The target is a nitroreductase family protein from Erysipelotrichaceae: MKFEKVLEGRRSIRQYKVAPVDHDVLKKLIKAASLAPSWKNSQCPRWYVITNDQMLQELKENALPPANQAKVEKAPCLIVACFEEKLSGIGNEPGVYANEAGEGWSYFDLGLAVENLCLEAYRQGLGTLIMGIRNEDVIRSVLKIPPAQKIVAVIAAGYPDADPKMPPRRKIKETTVFFD

The starting design is a 74-residue minibinder: GRRYTSSDLKIFRIANILAQATGDSTVLDLAIEKGPRSPASRRRLEASLAAALEAGMPPEEVRELAEEAERALR

Predicted starting complex, target first:
Amino acid sequence: MKFEKVLEGRRSIRQYKVAPVDHDVLKKLIKAASLAPSWKNSQCPRWYVITNDQMLQELKENALPPANQAKVEKAPCLIVACFEEKLSGIGNEPGVYANEAGEGWSYFDLGLAVENLCLEAYRQGLGTLIMGIRNEDVIRSVLKIPPAQKIVAVIAAGYPDADPKMPPRRKIKETTVFFD
Amino acid sequence: GRRYTSSDLKIFRIANILAQATGDSTVLDLAIEKGPRSPASRRRLEASLAAALEAGMPPEEVRELAEEAERALR
Repeated sequence: MKFEKVLEGRRSIRQYKVAPVDHDVLKKLIKAASLAPSWKNSQCPRWYVITNDQMLQELKENALPPANQAKVEKAPCLIVACFEEKLSGIGNEPGVYANEAGEGWSYFDLGLAVENLCLEAYRQGLGTLIMGIRNEDVIRSVLKIPPAQKIVAVIAAGYPDADPKMPPRRKIKETTVFFD
Repeated sequence: GRRYTSSDLKIFRIANILAQATGDSTVLDLAIEKGPRSPASRRRLEASLAAALEAGMPPEEVRELAEEAERALR
């Protein structure tokens, strides 16, 4: 599949078929995520990939609000996106952020990695949904996530049972200034 | 539950590729409903390989999917 087709075709999928995803495909998603650049190659993203039925049910019911539970009810996989604290954005002094963006560099790096993951999922014939409204305490408890990792998003992955249209995009002139 | 083998998961993957190539999800839907190894699913998979070729999938790609499907169905 051509790169342009992947960029244009990726969608947030809110209905999924009941079929499990091959583990080798899930590894390819994480590999794609790992290829994203990061601040000084600090590689702060951390991933928790869940295909266990009991854990999926517990996370869907207890870590997601009802509207999101409904969207991902049939998704065979959840991926929790985290970052290790105090790795990205650190300057020359240990533990000291280089600039005012501070911890924002960790979120920036994670965003690059998550988009790579979603693009590779589309290339593999999968759909994804990034969910930012979630219960952090439940996720941390169920998955035993260390306190030094910040939980950011839950990503559903599975075979799409919907074909949504591309949402509208602003014109380039509305968001961009060129200095020719 | 999770009663599928790794070979079954490959059949779901192949079925989805064919569904996207043909614009017809019946091949994947039958594999889910009746099971990836059911006679109905297997017949639809064979028909969908032929339909993918007709829809413009390169013949070598169709051959590779067919071979992978045969291995997964053994």

The site consists mostly of target loops: the stretch from Lys17 to Asp22, together with Gly125 and Tyr159. The binder's first helix lays Leu9 and Phe12 against target Pro20 and pairs Lys10 with target Asp22, while its Asn16 and Gln20 hydrogen-bond to the backbone of target Gly125. Its second helix gathers Leu28, Asp29 and Ile32 around target Lys17. Every structure and effect described here is predicted, and none is measured.

## Phe12→His

With Phe12→His in place, predicted binding falls sharply. The binder's phenyl ring rests on target Ala19 and Pro20, whereas the histidine variant cannot be placed with confidence. A smaller, more polar ring probably suits this nonpolar patch poorly. The starting design remains the parent, the best design so far, on which the next variant is built.

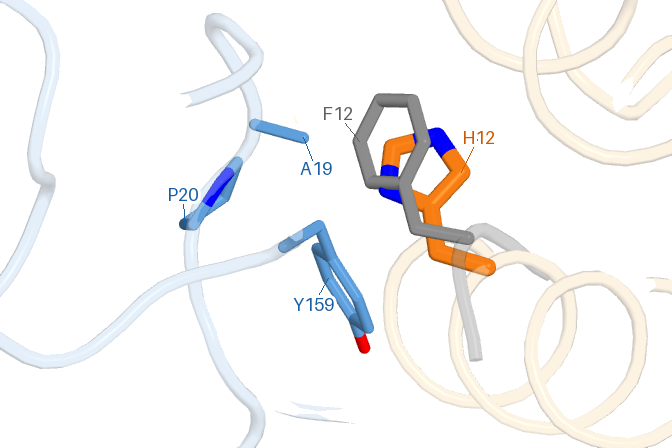
Phe12→His beside target Ala19, Pro20 and Tyr159, with the old side chain gray, the new one orange and target residues blue. Each close-up shows one of several predicted models, with close polar atoms joined by dashes; a bond that most other predictions lack is treated as absent in the text.

## Gln20→Asn and Ala72→Leu

The variant with Gln20→Asn and Ala72→Leu shows improved predicted binding and becomes the parent. Binder Gln20 hydrogen-bonds to the backbone of target Gly125, which the shorter asparagine only grazes. Position 72, in the binder's fourth helix, has no stable target contact before or after. These contacts do not explain the gain, and neither swap can be credited alone.

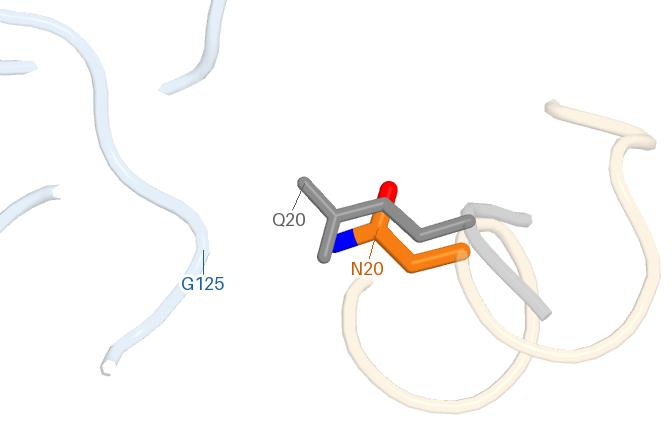
Gln20→Asn beside target Gly125.

## Pro58→Asp

Pro58→Asp leaves the modelled interaction essentially undisturbed. Neither residue holds a contact with the target from this binder loop, and the parent keeps proline.

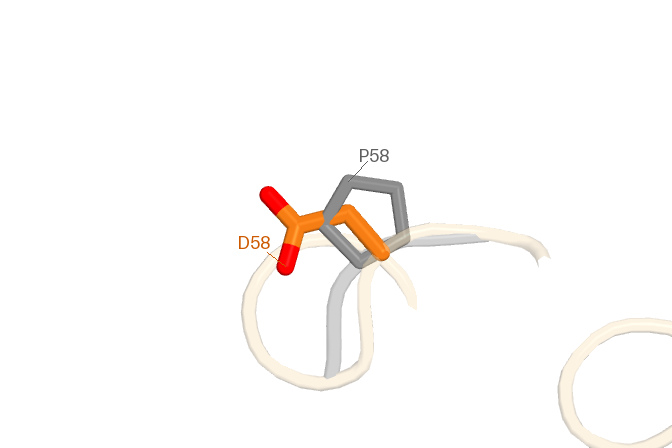
Pro58→Asp, with no target residue close enough to draw.

## Leu9→Ile

With Leu9→Ile in place, predicted binding rises, and the swap is carried forward. Both side chains lie against target Pro20 and Asp22. Isoleucine branches nearer the backbone and may fit this surface more snugly, though the unchanged partners do not establish that.

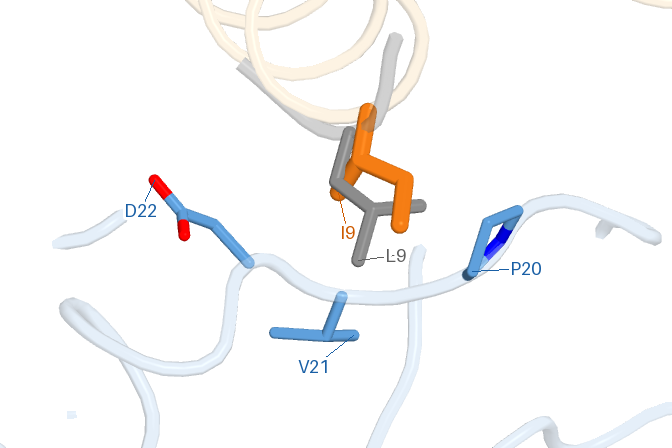
Leu9→Ile beside target Pro20, Val21 and Asp22.

## Met57→Leu

The Met57→Leu variant shows about the same computed binding as the parent and is not kept. This binder loop position has no lasting target contact with either side chain.

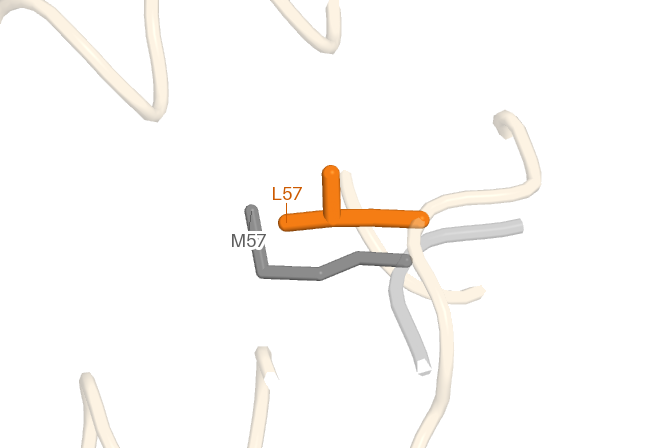
Met57→Leu, with no target residue close enough to draw.

## Leu28→Lys

Due to Leu28→Lys, the predicted interaction is badly undermined. The binder's leucine nestles against target Lys17 and Tyr159, whereas lysine brings a positive charge near Lys17 and probably repels it. The pose shifts, adding contacts with target Tyr122, Gln124 and Gly125. However, binder Phe12 leaves target Pro20, and the parent's salt bridges from Lys10 to target Asp24 and from Arg13 to target Asp22 break.

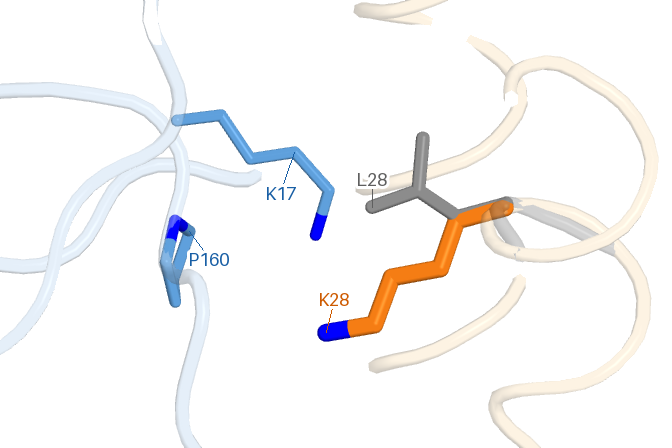
Leu28→Lys beside target Lys17 and Pro160, with the old binder laid onto the new pose.

## Phe12→Ser

With Phe12→Ser in place, expected binding drops steeply, and no reliable pose emerges. Serine is too small to cover target Ala19 and Pro20 as phenylalanine does. Together with the histidine result, this suggests that the patch needs a large nonpolar partner.

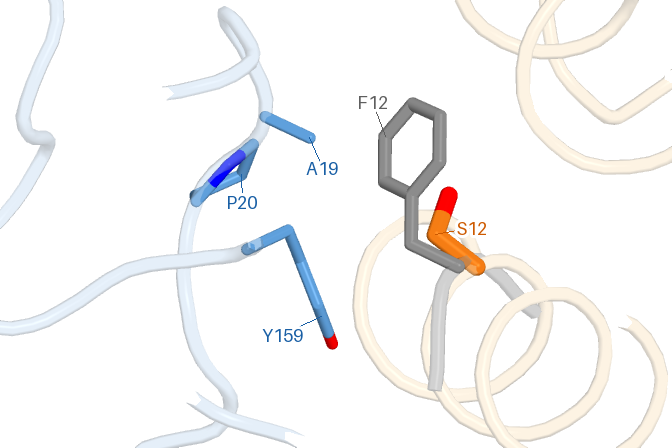
Phe12→Ser laid onto the parent's pose, beside target Ala19, Pro20 and Tyr159.

## Arg13→Glu and Ile32→Met

The variant with Arg13→Glu and Ile32→Met shows greatly reduced predicted binding, and its placement is uncertain. In the parent, Arg13 bridges to target Asp22 and touches Val25, though it lies near the like-charged Lys28. Binder Ile32 covers target Lys17, Val18 and Ala19. Glutamate may repel Asp22, or flexible methionine may fit less well, but the two effects cannot be separated.

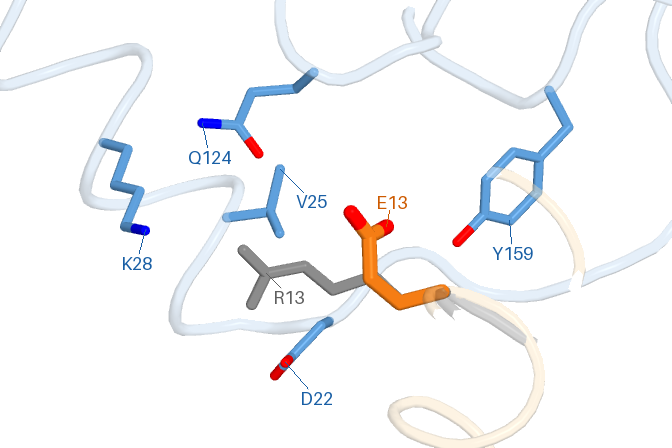
Arg13→Glu laid onto the parent's pose, beside target Asp22, Val25, Lys28, Gln124 and Tyr159.

## Glu54→Lys

After Glu54→Lys, the computed interaction is largely undisturbed. The charge reversal falls in the binder's third helix, where neither residue steadily engages the target. The parent keeps glutamate.

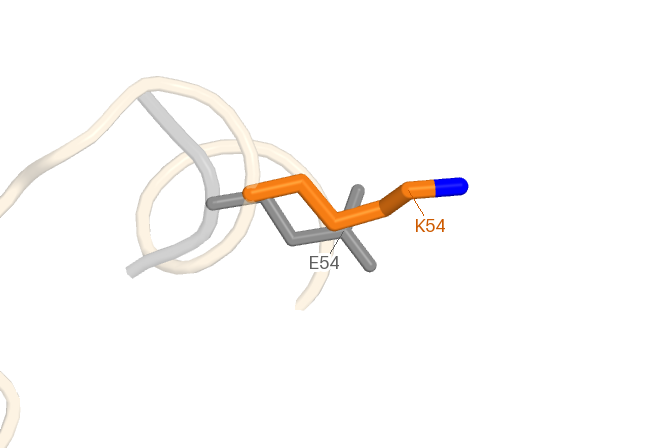
Glu54→Lys, with no target residue close enough to draw.

## Asp29→Gly

With Asp29→Gly in place, predicted binding falls far below the parent's. The swap removes the carboxylate that pairs with target Lys17, and no dependable pose remains. Glycine may also loosen the binder's second helix, so the lost salt bridge need not be the whole cause.

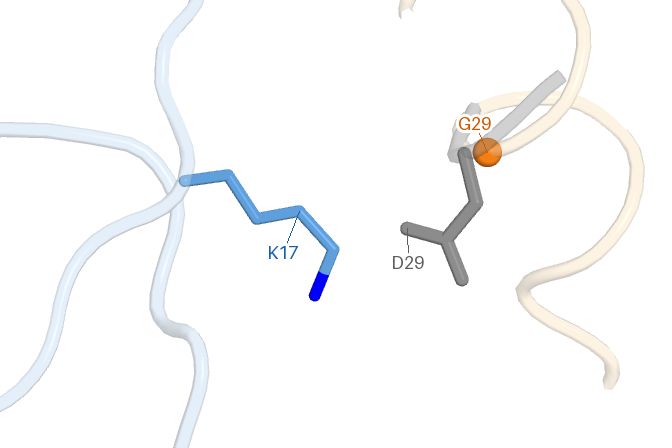
Asp29→Gly beside target Lys17.

## Asn16→Arg

The Asn16→Arg variant shows much weaker modelled binding. Binder Asn16 hydrogen-bonds to the backbone of target Gly125 and leans on Tyr159. With arginine the binder has no clear placement, plausibly because the long, charged side chain finds too little room.

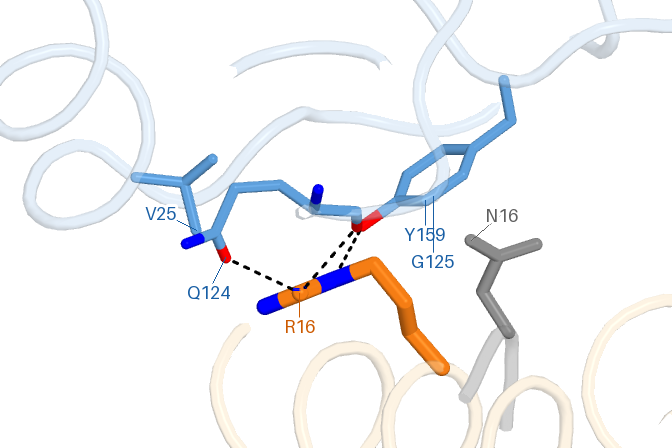
Asn16→Arg beside target Val25, Gln124, Gly125 and Tyr159.

## Leu28→Asp

Due to Leu28→Asp, the predicted interaction is severely weakened, leaving the pose unresolved. Aspartate could in principle attract target Lys17, yet both charges have now fared badly here. What likely matters is leucine's nonpolar contact with target Tyr159 and the hydrocarbon stem of Lys17.

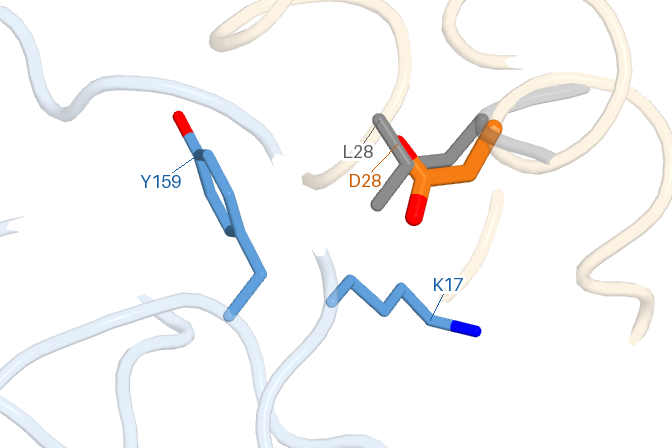
Leu28→Asp laid onto the parent's pose, beside target Lys17 and Tyr159.

## Ile9→Val and Arg13→Val

With Ile9→Val and Arg13→Val in place, computed binding falls a long way. Binder Val9 still meets target Pro20 and Asp22, and Phe12 gains contact with target Tyr159. Binder Val13 touches target Asp22 but loses arginine's salt bridge to it and the contact with Val25. Those losses may matter, as may valine's smaller size and weak preference for helices, but neither swap is tested alone.

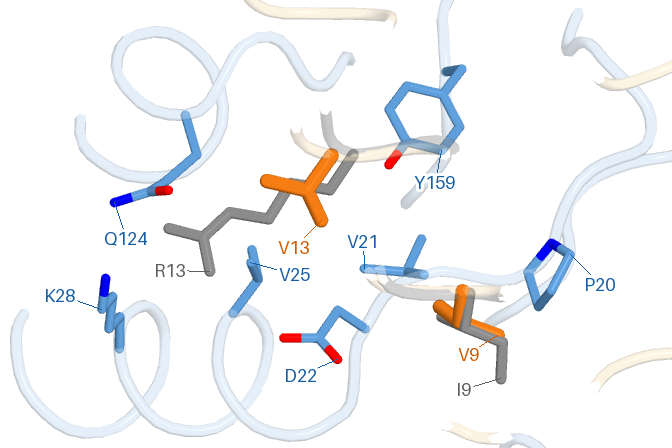
Arg13→Val and Ile9→Val beside target Pro20, Val21, Asp22, Val25, Lys28, Gln124 and Tyr159.

## Asn16→Gly

The Asn16→Gly variant shows greatly improved predicted binding and becomes the parent. Glycine gives up the hydrogen bond to target Gly125 and only brushes that residue and Tyr159. Around it, however, binder Phe12 reaches target Tyr159 and binder Ile17 meets target Gln124. Binder Arg13 gains a backbone hydrogen bond to Tyr159 while losing its salt bridge to target Asp22.

Removing the side chain probably lets the helix settle closer, which also fits the poor result with arginine. A residue can make a plausible hydrogen bond and still keep its neighbours from the surface.

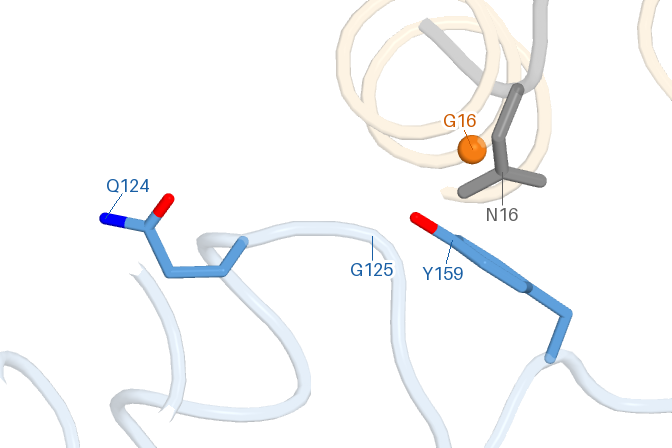
Asn16→Gly beside target Gln124, Gly125 and Tyr159.

## Arg13→Ser and Leu28→Gly

Due to Arg13→Ser and Leu28→Gly together, the modelled interaction is undermined. Binder Ser13 keeps the backbone hydrogen bond to target Tyr159 and adds one from its side chain, but loses arginine's contact with Val25 and hydrogen bond to Gln124. Binder Gly28 only skims target Lys17 and leaves Tyr159. Lost packing at either position could explain the decline.

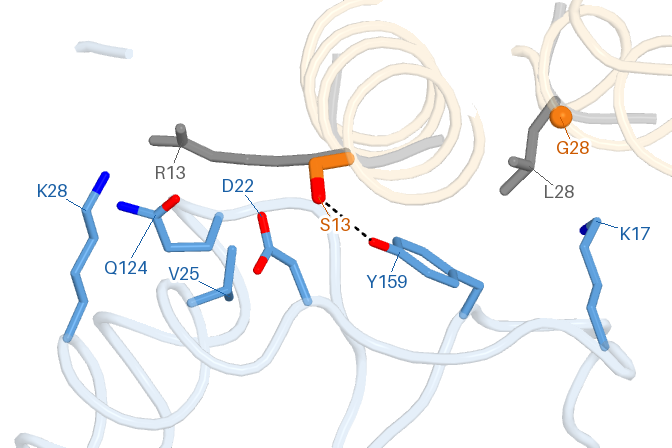
Arg13→Ser and Leu28→Gly beside target Lys17, Asp22, Val25, Lys28, Gln124 and Tyr159.

## What the target wants

The best design carries Leu9→Ile, Asn16→Gly, Gln20→Asn and Ala72→Leu. It has a confidently modelled interface and is predicted to bind far better than the start.

Its sequence is: GRRYTSSDIKIFRIAGILANATGDSTVLDLAIEKGPRSPASRRRLEASLAAALEAGMPPEEVRELAEEAERLLR

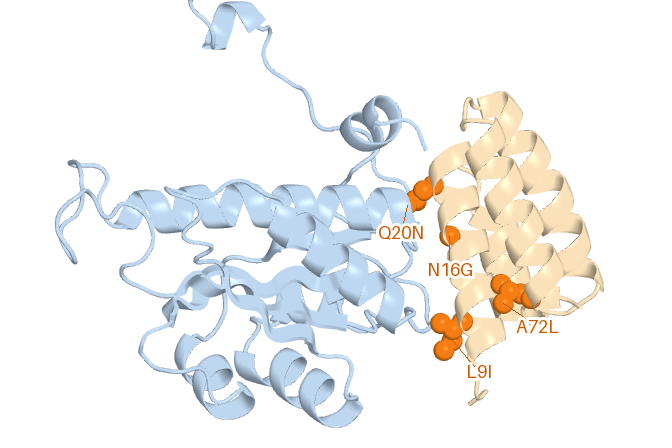
The final complex, with the target pale blue, the binder pale orange and side chains that differ from the start as orange spheres.

On the binder's first helix, the predictions favor isoleucine at 9 against target Pro20, a large nonpolar ring at 12 over target Ala19, Pro20 and Tyr159, and glycine at 16, where space appears tight. In the best design, Arg13 reaches target Val25 and Gln124, and Asn20 hydrogen-bonds to the backbone of target Tyr122 and Leu126, although neither position is varied alone. On the second helix, they favor nonpolar Leu28 and acidic Asp29, which meet the stem and the charge of target Lys17, with Ile32 retained alongside.

The predictions argue against smaller polar residues at binder position 12, a long charged side chain at 16, either charge at 28 and glycine at 29. The swaps tried at 54, 57 and 58 make little predicted difference.